The target is a protease inhibitor I42 family protein, and the binder is a nanobody. The site is a patch of strands, loops and a little helix, where aromatic side chains and prolines mix with polar residues.

Target sequence: MRRFLCCCIAAFGLSPNCWADKVLTQLEHQKTVVLKPKESLTVKLPTNPSTGYLWFLESSDTQADTLQLTQDWKFIPRDKNQRQPIGDTTWRFTAKQAGEVTLRFIYRKPWQGPEIEPLDIREYRLVVSEQG

Starting nanobody: EVQLVESGGGLVQPGGSLTLSCAASGSSFSNYIMAWYRQAPGKKRELVAGIFPSGTTFYMDSVKGRFTISRDNAKNSVYLQMNSLRAEDTAVYYCAAIVARNWRDLYWGQGTLVTVSS

Backbone model:
């Protein structure tokens, strides 16, 4: 069940300017998600930065026409009072033109070379369609 | 596209304190994750501390409580306050700017040497 506050997949345009984000977590790995133009998507991935591991978005050459990155990388601690917080790394995207995009996120230490495999990978196939 | 210049390294006695500074060039400083890394002789480069654009900080366990990272977005600068220094803190310290869109877009400074010795 989607929350009334931000999650109205079936209820496009409750207000002309109020869109609920779809939220993707590690649980939606390898799933296909359908968006309408102007719909927003938040990716939210669990992170413990004190381990030295961070989530990174790998680039895609087709994202700008179909899906716009509207908020780059942001870490949100689950407990604001922790000095070494565990939390979530988030990105926000807005759907633009019809098309398909695969988003790929990797969990790795940034100083390690490309020959070291990421500790974790999350991929999402996004389909932007006027039919919603 | 970002240049980073570290300063403030030097020789200090055990138990002493030192402040490292890192000046960043470019208009995107406030959007980067800023971090300090270090490399001791014969060892691999390792994370010391980091600070998100929000100001949230994180530290490796061995420096927690002794080191403090901070940032000043108006001066495009990041700092590392190092207290209660130990011989094992001896290393070249590097400032880094991390771009979350592409993990390969990690920018490094040239480093500043910290020697903790009596």
């Amino acid at each position: 069940m989607r929350r009334f506050l931000c999650c109205c997949i079936a209820a496009f345009g409750l207000s002309p300017n109020c869109w609920a984000d779809k939220v993707l977590t590690q649980l939606e790995h390898q799933k296909t998600v359908v968006l309408k133009p102007k719909e927003s998507l938040t990716v939210k991935l669990p992170t413990n930065p004190s381990t030295g591991y961070l989530w990174f978005l790998e680039s895609s050459d087709t994202q700008a026409d179909t899906l716009q990155l509207t908020q780059d990388w942001k870490f949100i601690p689950r407990d604001k009072n922790q000095r070494q917080p565990i939390g979530d790394t988030t990105w926000r995207f807005t759907a633009k033109q019809a098309g398909e995009v695969t988003l790929r996120f990797i969990y790795r230490k940034p100083w390690q070379g490309p020959e070291i495999e990421p500790l974790d990978i999350r991929e999402y196939r996004l389909v932007v369609s006027e039919q919603g | 596209e970002v240049q980073l210049v570290e300063s403030g390294g030097g020789l200090v006695q055990p138990g002493g304190s030192l402040t490292l500074s890192c000046a960043a060039s470019g208009s995107s400083f406030s959007n980067y994750i800023m971090a300090w890394y270090r490399q001791a002789p014969g060892k691999k480069r390792e994370l010391v501390a980091g600070i998100f654009p929000s100001g949230t900080t994180f530290y490796m366990d061995s420096v927690k409580g002794r080191f403090t990272i901070s940032r000043d977005n108006a001066k495009n600068s990041v700092y590392l306050q190092m207290n209660s220094l130990r011989a094992e803190d001896t290393a070249v310290y590097y400032c880094a700017a991390i771009v979350a869109r592409n993990w390969r877009d990690l920018y490094w400074g040239q480093g500043t040497l910290v020697t903790v010795s009596s």

Residues are numbered sequentially along each chain, not by an antibody scheme. All structures are computed, and every gain or loss in binding reflects a model's assessment of the interface rather than a measurement. Each step modifies the template, meaning the best design so far.

## Step 1: Y59T

Tyr59 in CDR2 makes a backbone hydrogen bond to target Gln84. Under Y59T, predicted binding is essentially unaffected, and the template stays. Thr59 loses that bond and only grazes target Ser50, while binder Pro53 meets target Trp73. The bond seems dispensable or easily offset.

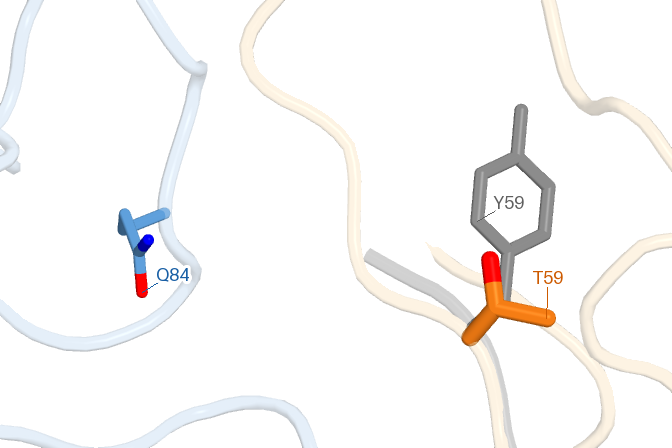
Y59T beside target Gln84, with the old side chain gray, the new one orange and target residues blue. Only one of the repeated predictions is pictured each time, with dashes for its possible hydrogen bonds; the text goes by what most predictions agree on, which may be fewer bonds.

## Step 2: T56I/A100P

Thr56 in CDR2 rests against target Phe75 and Pro85, and Ala100 in CDR3 against target Trp73. The T56I/A100P variant is predicted to bind more strongly and becomes the template. Both positions keep their partners, and Ile56 adds target Pro77. Isoleucine plausibly suits this nonpolar patch, and proline may stiffen CDR3, but their contributions cannot be separated.

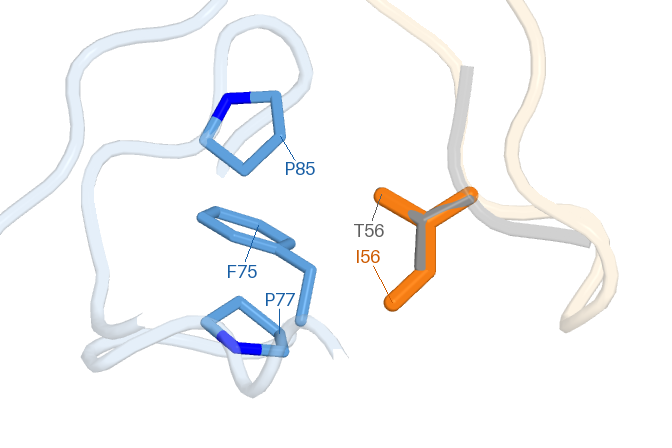
T56I with target Phe75, Pro77 and Pro85.

## Step 3: P100W

Binder Pro100 leans on target Trp73. Judged against the template, the P100W variant's modelled hold is looser, so proline stays. Trp100 still touches that ring and adds a hydrogen bond to target Asp72. These contacts do not explain the loss; perhaps the loop misses proline's rigidity or compactness.

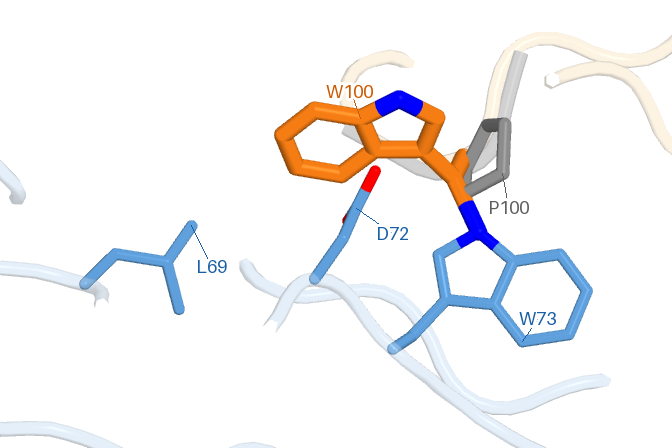
P100W with target Leu69, Asp72 and Trp73.

## Step 4: I98V

Consider I98V, which shortens a CDR3 residue touching target Leu54, Phe56 and Pro110. It helps predicted binding and is carried forward. Val98 now lies against target Trp111, as do binder Ile33, Ala35 and Ala96, while binder Trp103 leaves target Pro114. The smaller side chain may let the target's tryptophan settle closer.

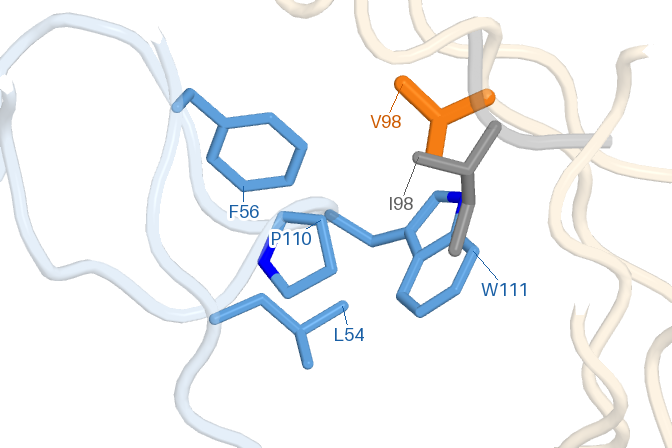
I98V with target Leu54, Phe56, Pro110 and Trp111.

## Step 5: A97D

Ala97 in CDR3 forms a backbone hydrogen bond to target Trp111. Under A97D, computed binding is far worse, and alanine stays. Asp97 has no lasting target contact, and binder Ile33 and Ala35 also lose that tryptophan. A likely cause is the cost of placing a charge in tight, nonpolar surroundings.

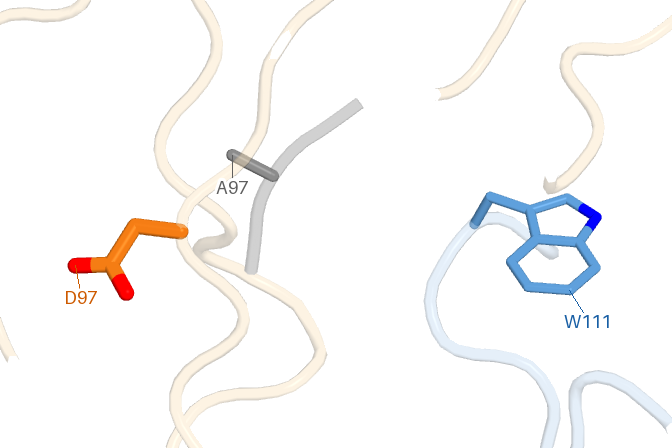
A97D with target Trp111.

## Step 6: T57M/R104Q

Thr57 in CDR2 brushes target Arg83 and Pro85, while Arg104 in CDR3 forms a salt bridge with target Glu58. The T57M/R104Q variant is expected to bind about as strongly, leaving the template unchanged. Met57 only skims target Pro85, and Gln104 has no regular partner. The bridge apparently adds little, as is common where water competes for charges.

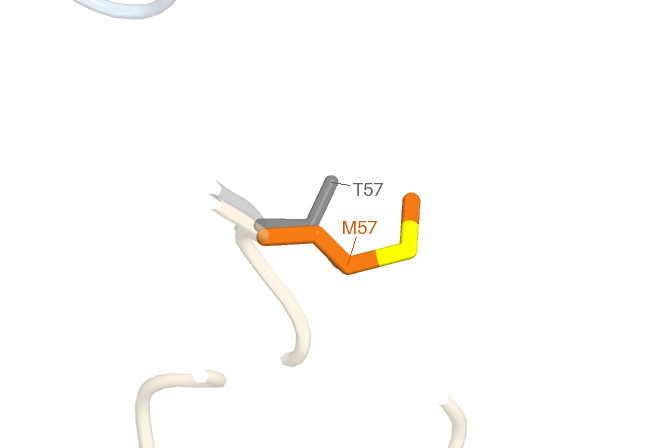
T57M, with no target residue near enough to draw.

## Step 7: F58M/R101K

Phe58 in CDR2 covers target Pro49 and Ser50, and Arg101 in CDR3 makes a salt bridge to target Asp72. Against the template, this variant's predicted hold is far looser, and neither change is kept. Met58 touches target Gly52 and Trp111 instead, and Lys101 hardly reaches the aspartate. CDR2 also loses contacts with target Phe75, Pro77 and Gln84, suggesting a shifted pose that either change could cause.

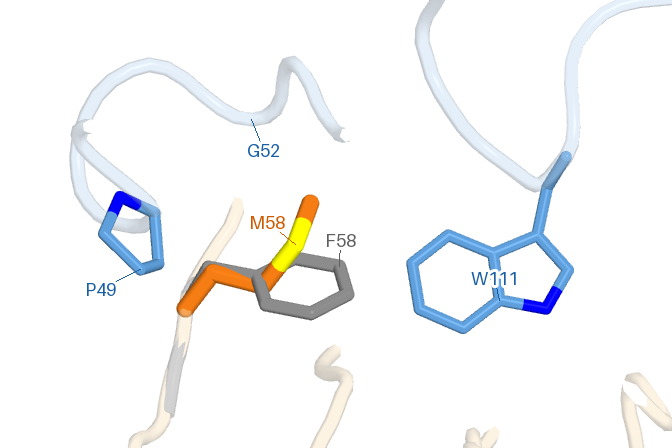
F58M with target Pro49, Gly52 and Trp111, the old binder overlaid on the new pose.

## Step 8: F29I/M34L/V99D

Now take F29I/M34L/V99D. Phe29 and Met34 in CDR1 and Val99 in CDR3 all lack consistent target contact. Together the changes help predicted binding, and all join the template. The new residues also stay off the interface. Elsewhere, binder Val98 gains target Pro110 and binder Trp103 regains target Pro114, while other contacts lapse, including binder Ala97's hydrogen bond. The contacts offer no clear explanation, though altered loop shape is possible.

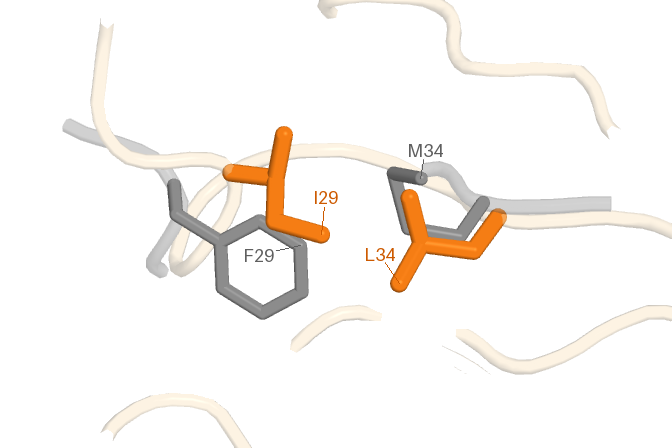
M34L and F29I, with no target residue close enough to show.

## Step 9: I33A/T57E/P100W

Ile33 in CDR1 and Pro100 in CDR3 both touch target Trp73, while binder Thr57 grazes target Arg83 and Pro85. Under I33A/T57E/P100W, modelled binding is far worse, and the template stands. Ala33 loses contact, Glu57 remains peripheral, and Trp100 spreads over target Leu54, Phe56 and Trp73. P100W is unfavorable alone in step 3, and removing isoleucine's nonpolar bulk may compound that.

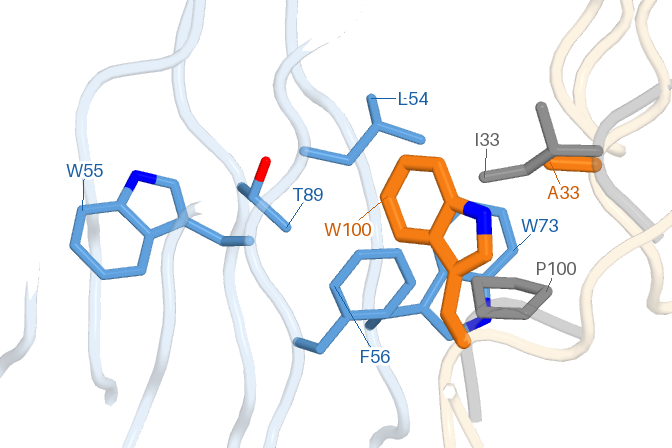
P100W and I33A with target Leu54, Phe56 and Trp73.

## Step 10: F58Y/R101K

Binder Phe58 now contacts target Pro49, and binder Arg101 lies against target Asp72. Compared with the template, the variant's computed hold is looser, so it is set aside. Tyr58 and Lys101 keep the same partners, leaving the cause unclear. The added hydroxyl may be awkward, or lysine, also present in step 7, may poorly replace arginine's broad charged group.

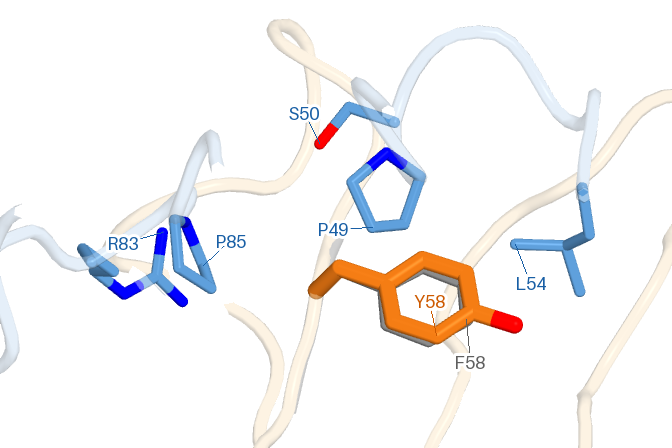
F58Y with target Pro49, Ser50, Leu54, Arg83 and Pro85.

## Step 11: F52W/Y59L

Phe52 in CDR2 nestles among target Pro49, Leu54, Trp73 and Phe75, and binder Tyr59 has its backbone bond to target Gln84. The F52W/Y59L variant is predicted to bind much less strongly and is dropped. Both new residues retain those contacts. Since position 59 tolerates threonine, an oversized Trp52 is the likelier cause, though it is not tested alone.

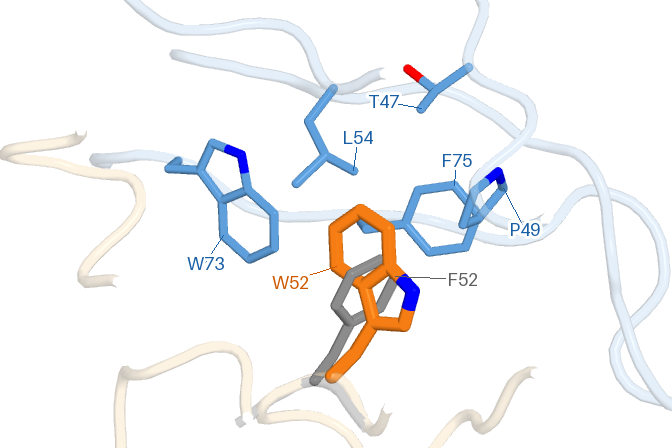
F52W with target Thr47, Pro49, Leu54, Trp73 and Phe75.

## Step 12: Y32L/L106N

Let's turn to Y32L/L106N. Tyr32 in CDR1 has no stable target contact, while Leu106 in CDR3 touches target Trp111. The pair leaves predicted binding about the same and is not adopted. Leu32 stays off the interface; Asn106 keeps the tryptophan contact and hydrogen-bonds to the backbone of target Pro110. That bond may merely repay the cost of taking an amide out of water.

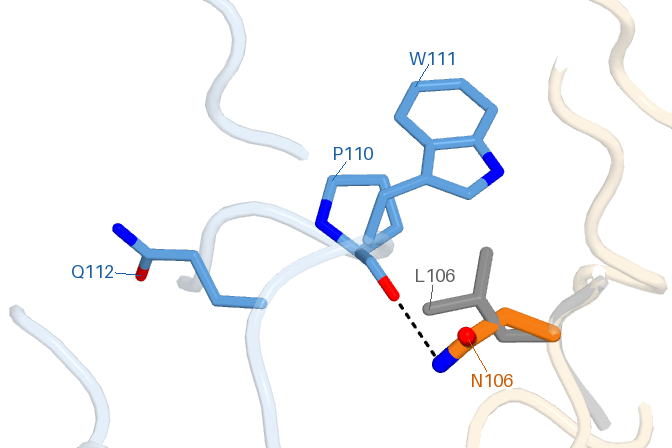
L106N with target Pro110, Trp111 and Gln112.

## Step 13: F52V

Binder Phe52 spans target Pro49, Leu54, Trp73 and Phe75. Under F52V, expected binding is worse, and phenylalanine stays. Val52 reaches only target Trp73. Although nonpolar, valine is probably too small to fill this pocket.

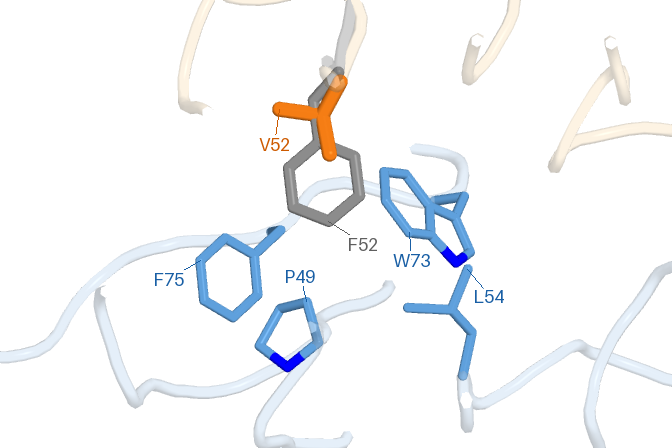
F52V with target Pro49, Leu54, Trp73 and Phe75.

## Step 14: W103M

Trp103 in CDR3 lies across target Phe56, Ile106, Arg108 and Pro114. The W103M variant is predicted to bind about as strongly, so the template remains. Met103 keeps all those partners except the proline, suggesting that a long nonpolar chain can stand in for the aromatic ring.

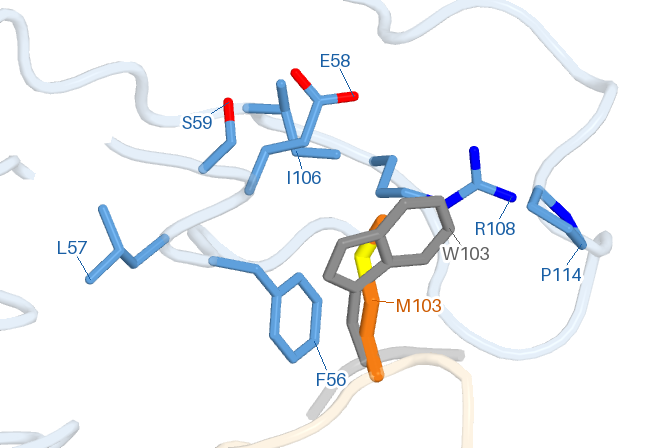
W103M with target Phe56, Ile106, Arg108 and Pro114.

## Step 15: I33Y/F52G/Y59W

Binder Ile33 touches target Trp73, binder Phe52 fills the adjoining pocket, and binder Tyr59 bonds to target Gln84. Judged against the template, the variant's predicted hold is far looser, and it is discarded. The model cannot place this nanobody reliably, so its contacts are unknown. Glycine would empty the pocket, a plausible cause, but the bulkier Tyr33 and Trp59 may contribute.

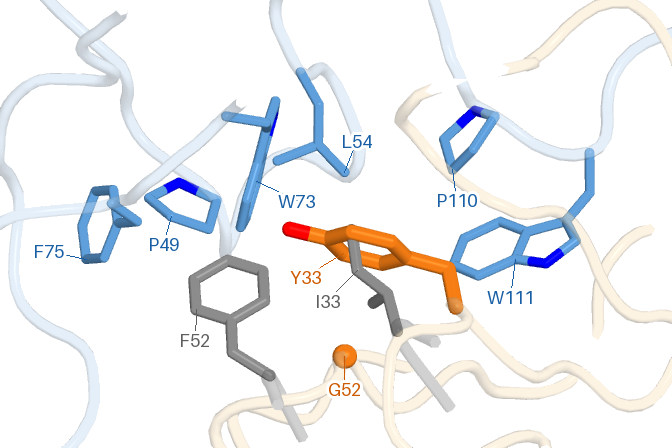
I33Y and F52G with target Pro49, Leu54, Trp73, Phe75, Pro110 and Trp111.

## What the predictions favor

The best design comes from step 8 and carries F29I/M34L/T56I/I98V/V99D/A100P. It is predicted to bind far better than the start, with a confidently modelled interface.

Its sequence: EVQLVESGGGLVQPGGSLTLSCAASGSSISNYILAWYRQAPGKKRELVAGIFPSGITFYMDSVKGRFTISRDNAKNSVYLQMNSLRAEDTAVYYCAAVDPRNWRDLYWGQGTLVTVSS

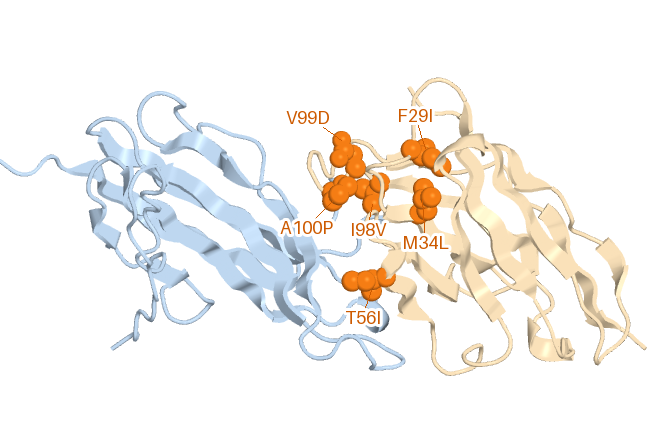
The whole final complex, with the target pale blue, the binder pale orange and side chains that differ from the start as orange spheres.

The predictions favor a nonpolar surface with well-matched side chain sizes. In CDR2, that means Phe52 in the pocket lined by target Trp73 and Phe75, with Ile56 and Phe58 against the target's prolines. Binder Ile33 and Pro100 meet target Trp73, and binder Arg101 meets target Asp72. Valine is preferred to isoleucine at binder position 98, while 103 accepts tryptophan or methionine. Binder Leu106 and the untested framework residues Tyr37 and Trp108 cover target Trp111. The preferences at binder positions 33, 56, 58 and 101 rest on combined changes, as does the benefit of F29I/M34L/V99D away from the interface.

The predictions disfavor aspartate at binder position 97, tryptophan at 100, a small or probably an oversized residue at 52, and the tested replacements of Phe58 and Arg101 together. On this target, a snug fit appears to matter more than extra hydrogen bonds.